# Mutations in a nanobody against a Chlorobiaceae addiction module antitoxin

The target is an addiction module antitoxin from Chlorobiaceae: MKVQWSRSARKRLEEIEAYISLDRPETARKLIRSLITKTALKLSQYPQIGRAGRLAGTRELVYRDAPFLVVYTVRNDTITVLTVFHTSQQFPQSSSSDL

The starting nanobody, numbered sequentially along its chain: QVQLVESGGGLVQPGGSLRLSCAASGFTLGPNTTYDMGWFRQAPGQGLEAVAAISGNTGSTYYADSVKGRFTISRDNSKNTLYLQMNSLRAEDTAVYYCAAIIYEFGEFITLRVYWGQGTLVTVSS

Predicted structure:
Amino acid sequence: MKVQWSRSARKRLEEIEAYISLDRPETARKLIRSLITKTALKLSQYPQIGRAGRLAGTRELVYRDAPFLVVYTVRNDTITVLTVFHTSQQFPQSSSSDL
Amino acid sequence: QVQLVESGGGLVQPGGSLRLSCAASGFTLGPNTTYDMGWFRQAPGQGLEAVAAISGNTGSTYYADSVKGRFTISRDNSKNTLYLQMNSLRAEDTAVYYCAAIIYEFGEFITLRVYWGQGTLVTVSS
């Protein structure tokens, strides 16, 4: 199973990292890496775990304990992340993600 | 093609020990390949739980709170093998244990290739 982050999704990750870095610069990189790895692991296991997306042909993975919504598609053995929404401007407190 | 094959599972009494092995083929364990590897487990009727992980480049490790101090993840690059040393086993450690690998490809896109082993059963009972 291959998980690709599109150029748009990569740009969103960079924007989110920059936002978190204003307050917690050392935490920002770890949180973004954690999002990338957790998304890849979940979607490789359960490609259809996300709900049907707002755009036709897409799915949306919602994290229970993080303010992220990941929009993706599944085609053959490839999962493409199209974008990431930050569902609030507040990111997780000092604790690590428990996903 | 990349393959992961787990071994070392079995029946053990509470307080006992097991060492799980994950033989990797199709890529080399070492500092020259960007990868992460880890152990996951699934108890009957439950979802997958992350148990332990190791970064391929740095050797940094992660452990779930439920196994800290009892389990140790390690690797042997000469045998292309990842290990999970499980000590002080408890009944709640009973599960199928899976090895997983993420291989990173950096370029215009960030691509993660995810591989799973077939699993090895660990049963902890009196």

All structures and binding changes here are computational predictions rather than measurements.

1. The first design changes V to M at position 114, in CDR3. The valine rests against target A40 and S44 and forms a backbone hydrogen bond with target M1. Relative to the starting design, the mutation is likely very detrimental to binding, so the start remains the incumbent, the best design so far. The variant cannot be placed reliably on the target. Methionine may be too long for the space beside the target helix.

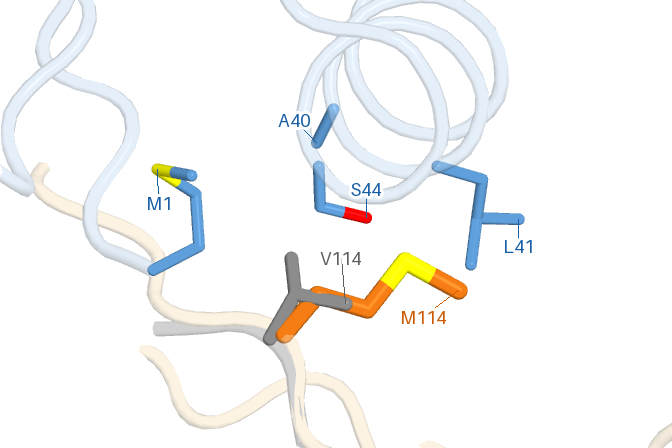
V to M at position 114, overlaid on the earlier design's pose, with the old side chain gray, the new one orange, and target M1, A40, L41 and S44 blue. The close-ups each come from a single predicted structure, whose polar contacts are dashed; only those that persist from model to model count as bonds in the text.

2. F109, in CDR3, lies against target S6. With F to V at position 109, the nanobody is predicted to bind more readily, and this design becomes the incumbent. Valine keeps the S6 contact, while binder Y104 gains a hydrogen bond to target T37. The ring appears unnecessary, and removing it may let the loop settle better.

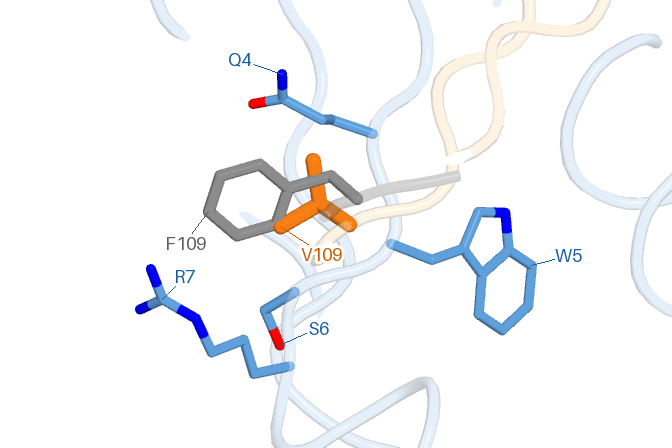
F to V at position 109, beside target Q4, W5, S6 and R7.

3. A change is made in CDR2: N to D at position 57, which has no consistent target contact. The computed outcome is essentially no change, and the incumbent stays. The aspartate only grazes target R33, probably too marginally for the opposite charges to contribute much.

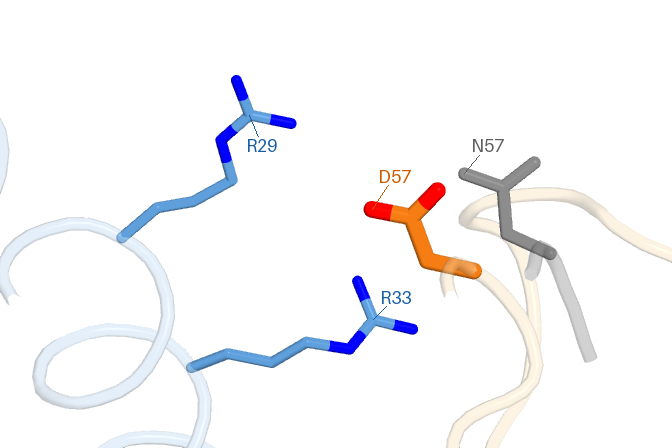
N to D at position 57, with target R29 and R33.

4. Consider I to K at position 102, where the CDR3 isoleucine sits against target T37 and L41. The variant is expected to bind far more loosely and is set aside. No dependable bound structure emerges. A plausible reason is the cost of stripping water from a charged lysine beside a largely nonpolar patch.

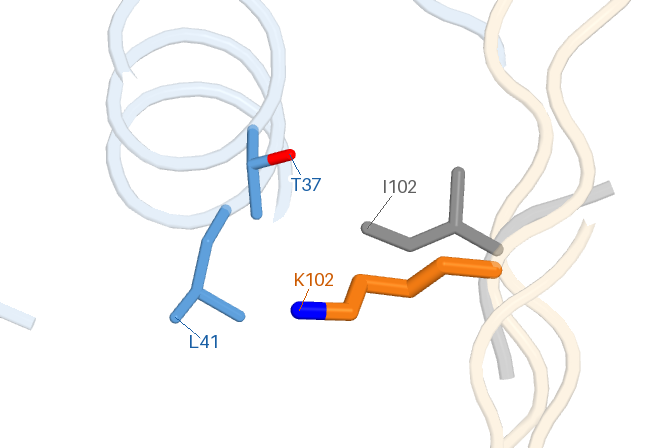
I to K at position 102, near target T37 and L41.

5. This design changes T to I at position 111, in CDR3. The threonine touches target K2 and Q4 and hydrogen-bonds to the latter. The mutation seems to help predicted binding and joins V109 in the incumbent. Isoleucine touches both residues without the hydrogen bond, and binder W116 regains a hydrogen bond to target S44. Long polar side chains have hydrocarbon stems, and covering these may be worth more than the lost bond.

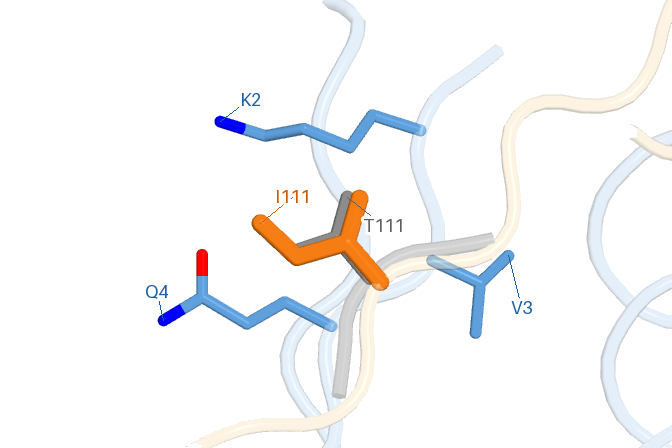
T to I at position 111, alongside target K2, V3 and Q4.

6. A53, in CDR2, makes no lasting contact with the target. With A to L at position 53 installed, the design is predicted to be an inferior binder and is dropped. Leucine just brushes target T37, while binder I110 loses its packing against target W5. The mutation may shift the fit elsewhere while adding little of its own.

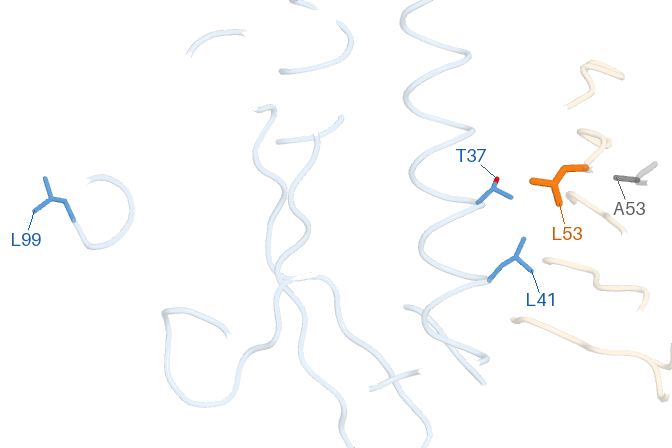
A to L at position 53, with target T37, L41 and L99.

7. Two CDR3 mutations come together: Y to T at position 104 and L to W at position 112. The tyrosine leans on target R33 and hydrogen-bonds to target T37; the leucine meets target I36 and A40 and pairs its backbone with target V3. The combination is likely very detrimental to binding, and neither mutation is kept. The binder's placement becomes uncertain. Lost tyrosine contacts, crowding by tryptophan, or both could be responsible.

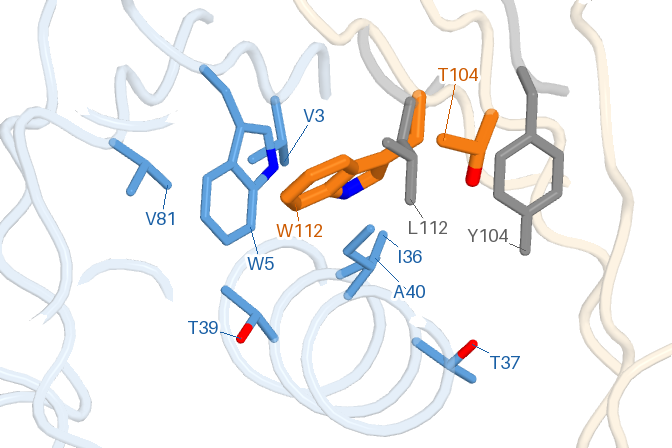
Y to T at position 104 and L to W at position 112, among target V3, W5, I36, T37 and A40.

8. Y104 again starts in contact with target R33 and T37. With Y to Q at position 104, the nanobody is modelled as binding less readily, so tyrosine stays. Glutamine scarcely reaches either residue. Binder D36 also loses its salt bridge to target R33, and binder V109 and I111 lose their packing against target Q4. The ring may help hold the wider interface in position.

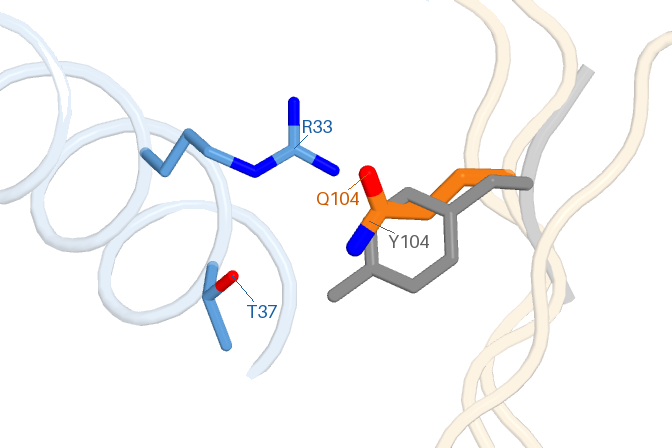
Y to Q at position 104, beside target R33 and T37.

9. A double change is made: I to L at position 102 and V to E at position 109. In the incumbent, the isoleucine contacts target L41, and the valine target Q4 and S6. The computed outcome is a decline, and the pair is discarded. Leucine touches target T37 and L41, glutamate keeps the valine's partners and hydrogen-bonds to target Q4, and binder I111 loses that same Q4. The added contacts do not explain the decline, and neither mutation can be singled out.

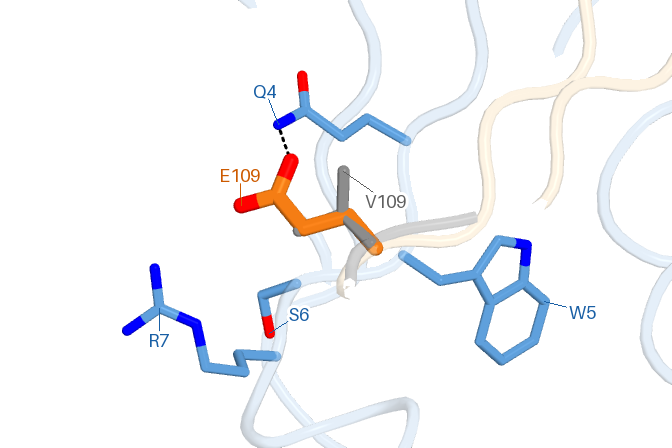
V to E at position 109, with target Q4, W5, S6 and R7.

10. Take I to H at position 110. This CDR3 isoleucine nestles against target W5 and R10, with a backbone hydrogen bond to W5. The variant is predicted to bind much more loosely, and the incumbent stands. There is no trustworthy model of the complex. A flat, polar histidine probably substitutes poorly for a branched hydrocarbon here.

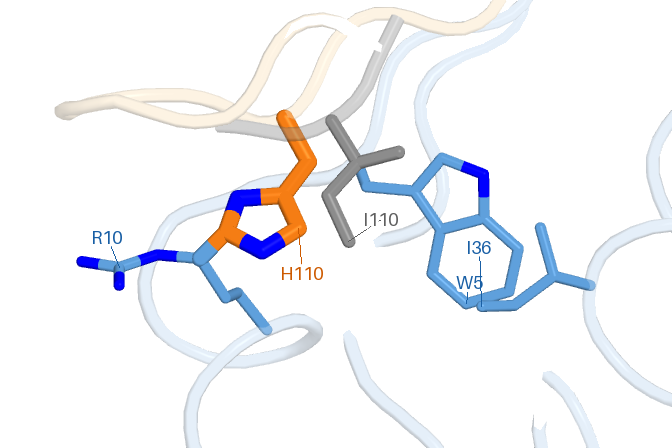
I to H at position 110, near target W5, R10 and I36.

11. The next mutation is Y to N at position 104, replacing the ring against target R33 and the hydrogen bond to target T37. It seems to hurt predicted binding severely and is not kept. No convincing bound arrangement is found. Asparagine is shorter than glutamine and fares worse, which suggests that reach matters at this position.

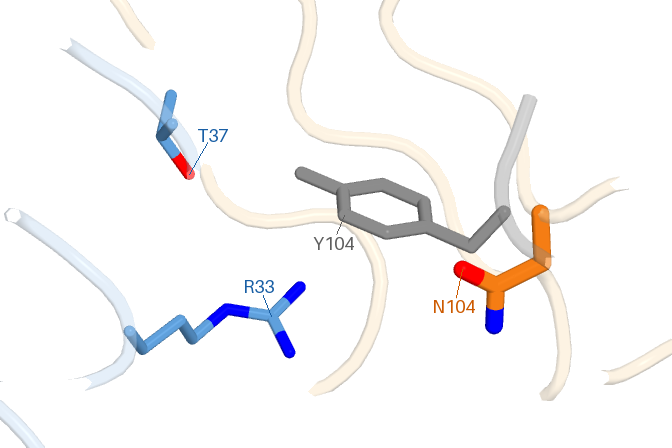
Y to N at position 104, beside target R33 and T37.

12. Binder I102 touches target L41, and binder V109 touches target Q4 and S6. With I to L at position 102 and V to I at position 109 installed, the design is expected to be a far inferior binder, leaving the incumbent in place. Leucine adds target T37, the new isoleucine adds target W5, and binder I111 loses target Q4. Design 9 differs only at position 109 and suffers less, so a bulky branched residue there may be awkward, at least alongside L102.

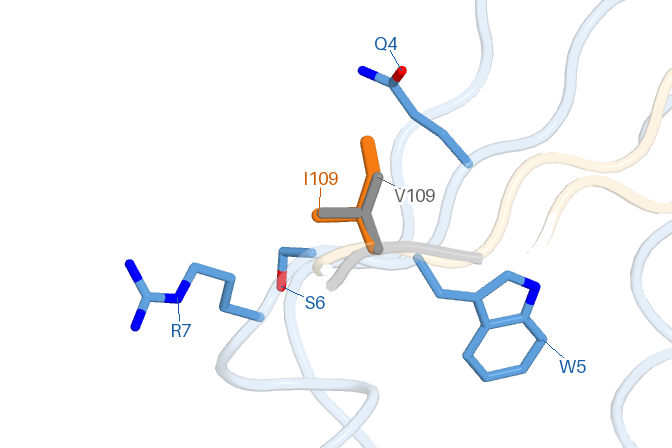
V to I at position 109, with target Q4, W5, S6 and R7.

13. This design combines A to W at position 53 with R to Y at position 113. The alanine has no stable partner, while the CDR3 arginine sits near the like charge of target K2. The pair is likely neutral for binding and is not adopted. Tryptophan reaches target L41, tyrosine lies against target K2, and binder I111 loses target Q4. Gains and losses may cancel. Since tryptophan is accommodated here, size alone seems not to explain the leucine result in design 6.

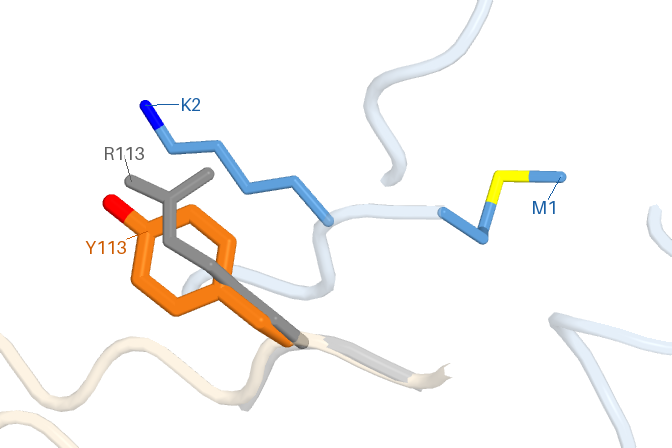
R to Y at position 113, near target M1 and K2.

14. R113 still places a positive charge near target K2. With R to Q at position 113, the nanobody is predicted to bind about as before, and arginine is retained. Glutamine rests against the lysine, while binder I111 again loses target Q4. Any repulsion removed may be small, or offset by that lost contact.

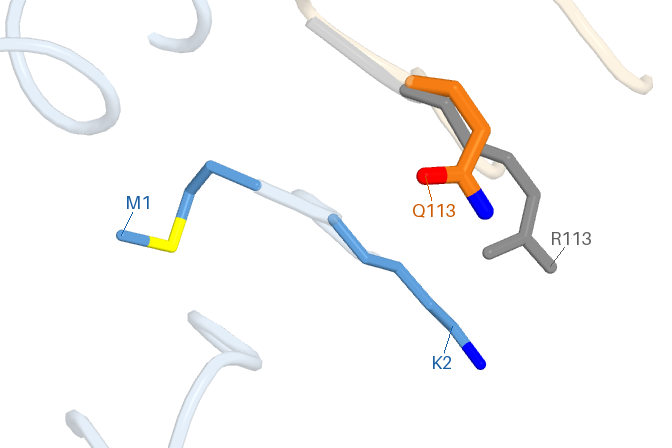
R to Q at position 113, near target M1 and K2.

15. Two changes are made: V to G at position 109 and L to V at position 112. The outgoing valine touches target Q4 and S6; the leucine touches target I36 and A40 and bonds to the backbone of target V3. The computed outcome is a large improvement, and both mutations enter the incumbent. The glycine backbone hydrogen-bonds to target R10, and V112 keeps the V3 and A40 contacts. Binder Y104 now reaches target I36, binder F106 meets target R10, and the backbone of binder T33 bonds to target R33. Binder L48, I111 and V114 give up contacts with target Q45, Q4 and M1, respectively. Less bulk and a more flexible backbone may let CDR3 reseat itself, though the credit cannot be divided between the mutations.

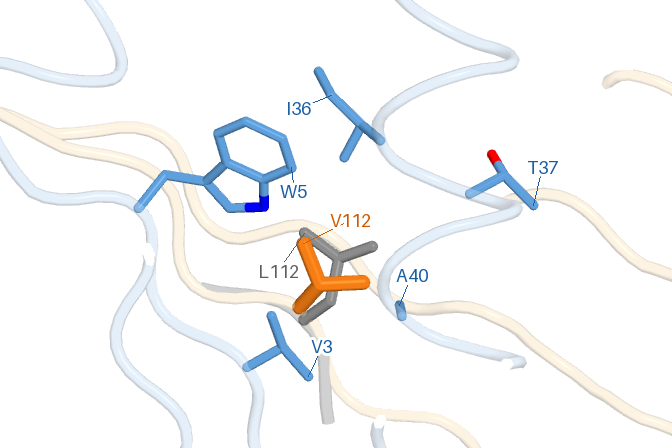
L to V at position 112, among target V3, W5, I36, T37 and A40.

16. Now consider R to Y at position 113 alone. In this incumbent, the arginine touches target K2 despite their like charges. The variant is expected to bind more loosely and is rejected. Tyrosine keeps the contact, while binder V114 recovers its backbone bond to target M1 but leaves target L41. That trade may be unfavorable; design 13 carries the same mutation in a different background and so need not agree.

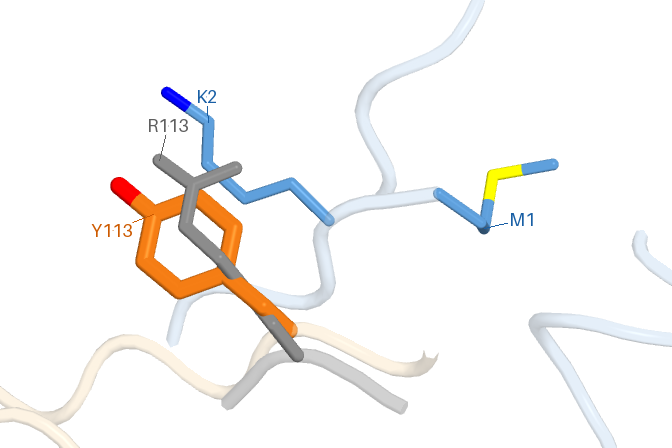
R to Y at position 113, with target M1 and K2.

17. The mutation here is E to D at position 108, where the CDR3 glutamate lies along target R7 and forms a salt bridge with it. The change seems neutral for predicted binding, and glutamate stays. Aspartate still touches the arginine but lacks the salt bridge. Its negative charge may supply enough attraction without that close pairing.

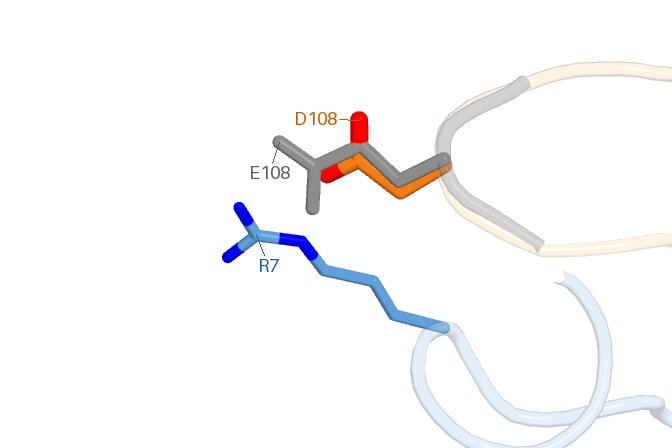
E to D at position 108, beside target R7.

18. The same E108, paired with target R7, is replaced again. With E to Y at position 108 installed, the design is predicted to be a much poorer binder, and the incumbent holds. Tyrosine, like aspartate, touches the arginine without a salt bridge. Their different outcomes suggest that negative charge matters here, although the ring's bulk could also contribute.

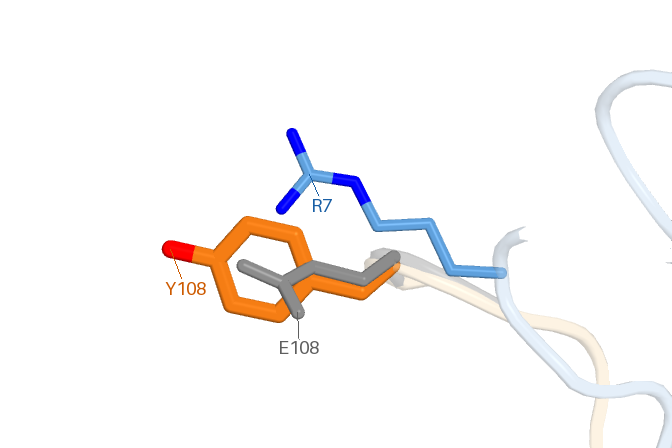
E to Y at position 108, beside target R7.

19. This design changes I to V at position 111, where isoleucine rests against target K2. Relative to the incumbent, the mutation is likely detrimental to binding, and it is not carried forward. Valine keeps the contact but presumably covers less of the lysine. That fits the earlier preference for isoleucine over threonine, which is about the size of valine.

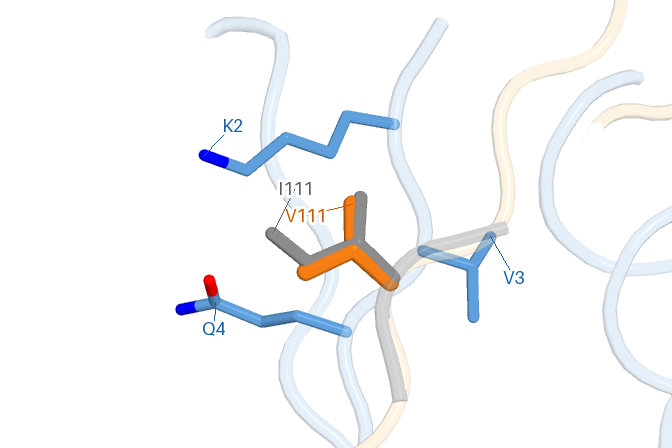
I to V at position 111, alongside target K2, V3 and Q4.

The best overall is design 15, predicted to bind far better than the start. Its net mutations are F to G at position 109, T to I at position 111 and L to V at position 112.

Its sequence is: QVQLVESGGGLVQPGGSLRLSCAASGFTLGPNTTYDMGWFRQAPGQGLEAVAAISGNTGSTYYADSVKGRFTISRDNSKNTLYLQMNSLRAEDTAVYYCAAIIYEFGEGIIVRVYWGQGTLVTVSS

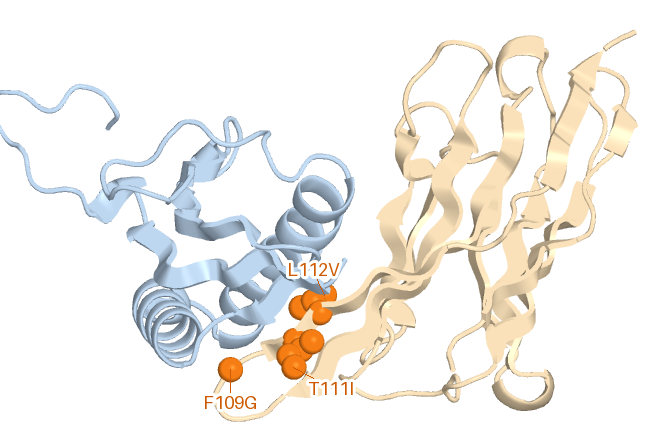
The whole final complex, with the target pale blue, the binder pale orange and the side chains that differ from the start as orange spheres.

For this target, the predictions favor a CDR3 that pairs its backbone with the target strand, through binder positions 110 and 112 to target W5 and V3. Along that stretch they favor aliphatic side chains of closely matched size: isoleucine at 110 and 111, and valine at 112 together with glycine at 109. The target helix carrying T37, A40 and L41 is met by binder I102 and V114, supported by framework F40 and W116.

The target's arginines supply the other main contacts. The predictions favor tyrosine at binder position 104, reaching target R33, I36 and T37, and an acidic residue at 108, facing target R7. Binder D36 pairs with target R33 and binder F106 lies against target R10, though neither is varied here. The mutations tried at binder positions 53, 57 and 113 bring no predicted gain.

The predictions argue against lysine at binder position 102, shorter polar residues at 104, tyrosine at 108, histidine at 110, smaller side chains at 111 and methionine at 114. Bulk at 109 and 112 also looks unfavorable, although much of that evidence comes from paired mutations.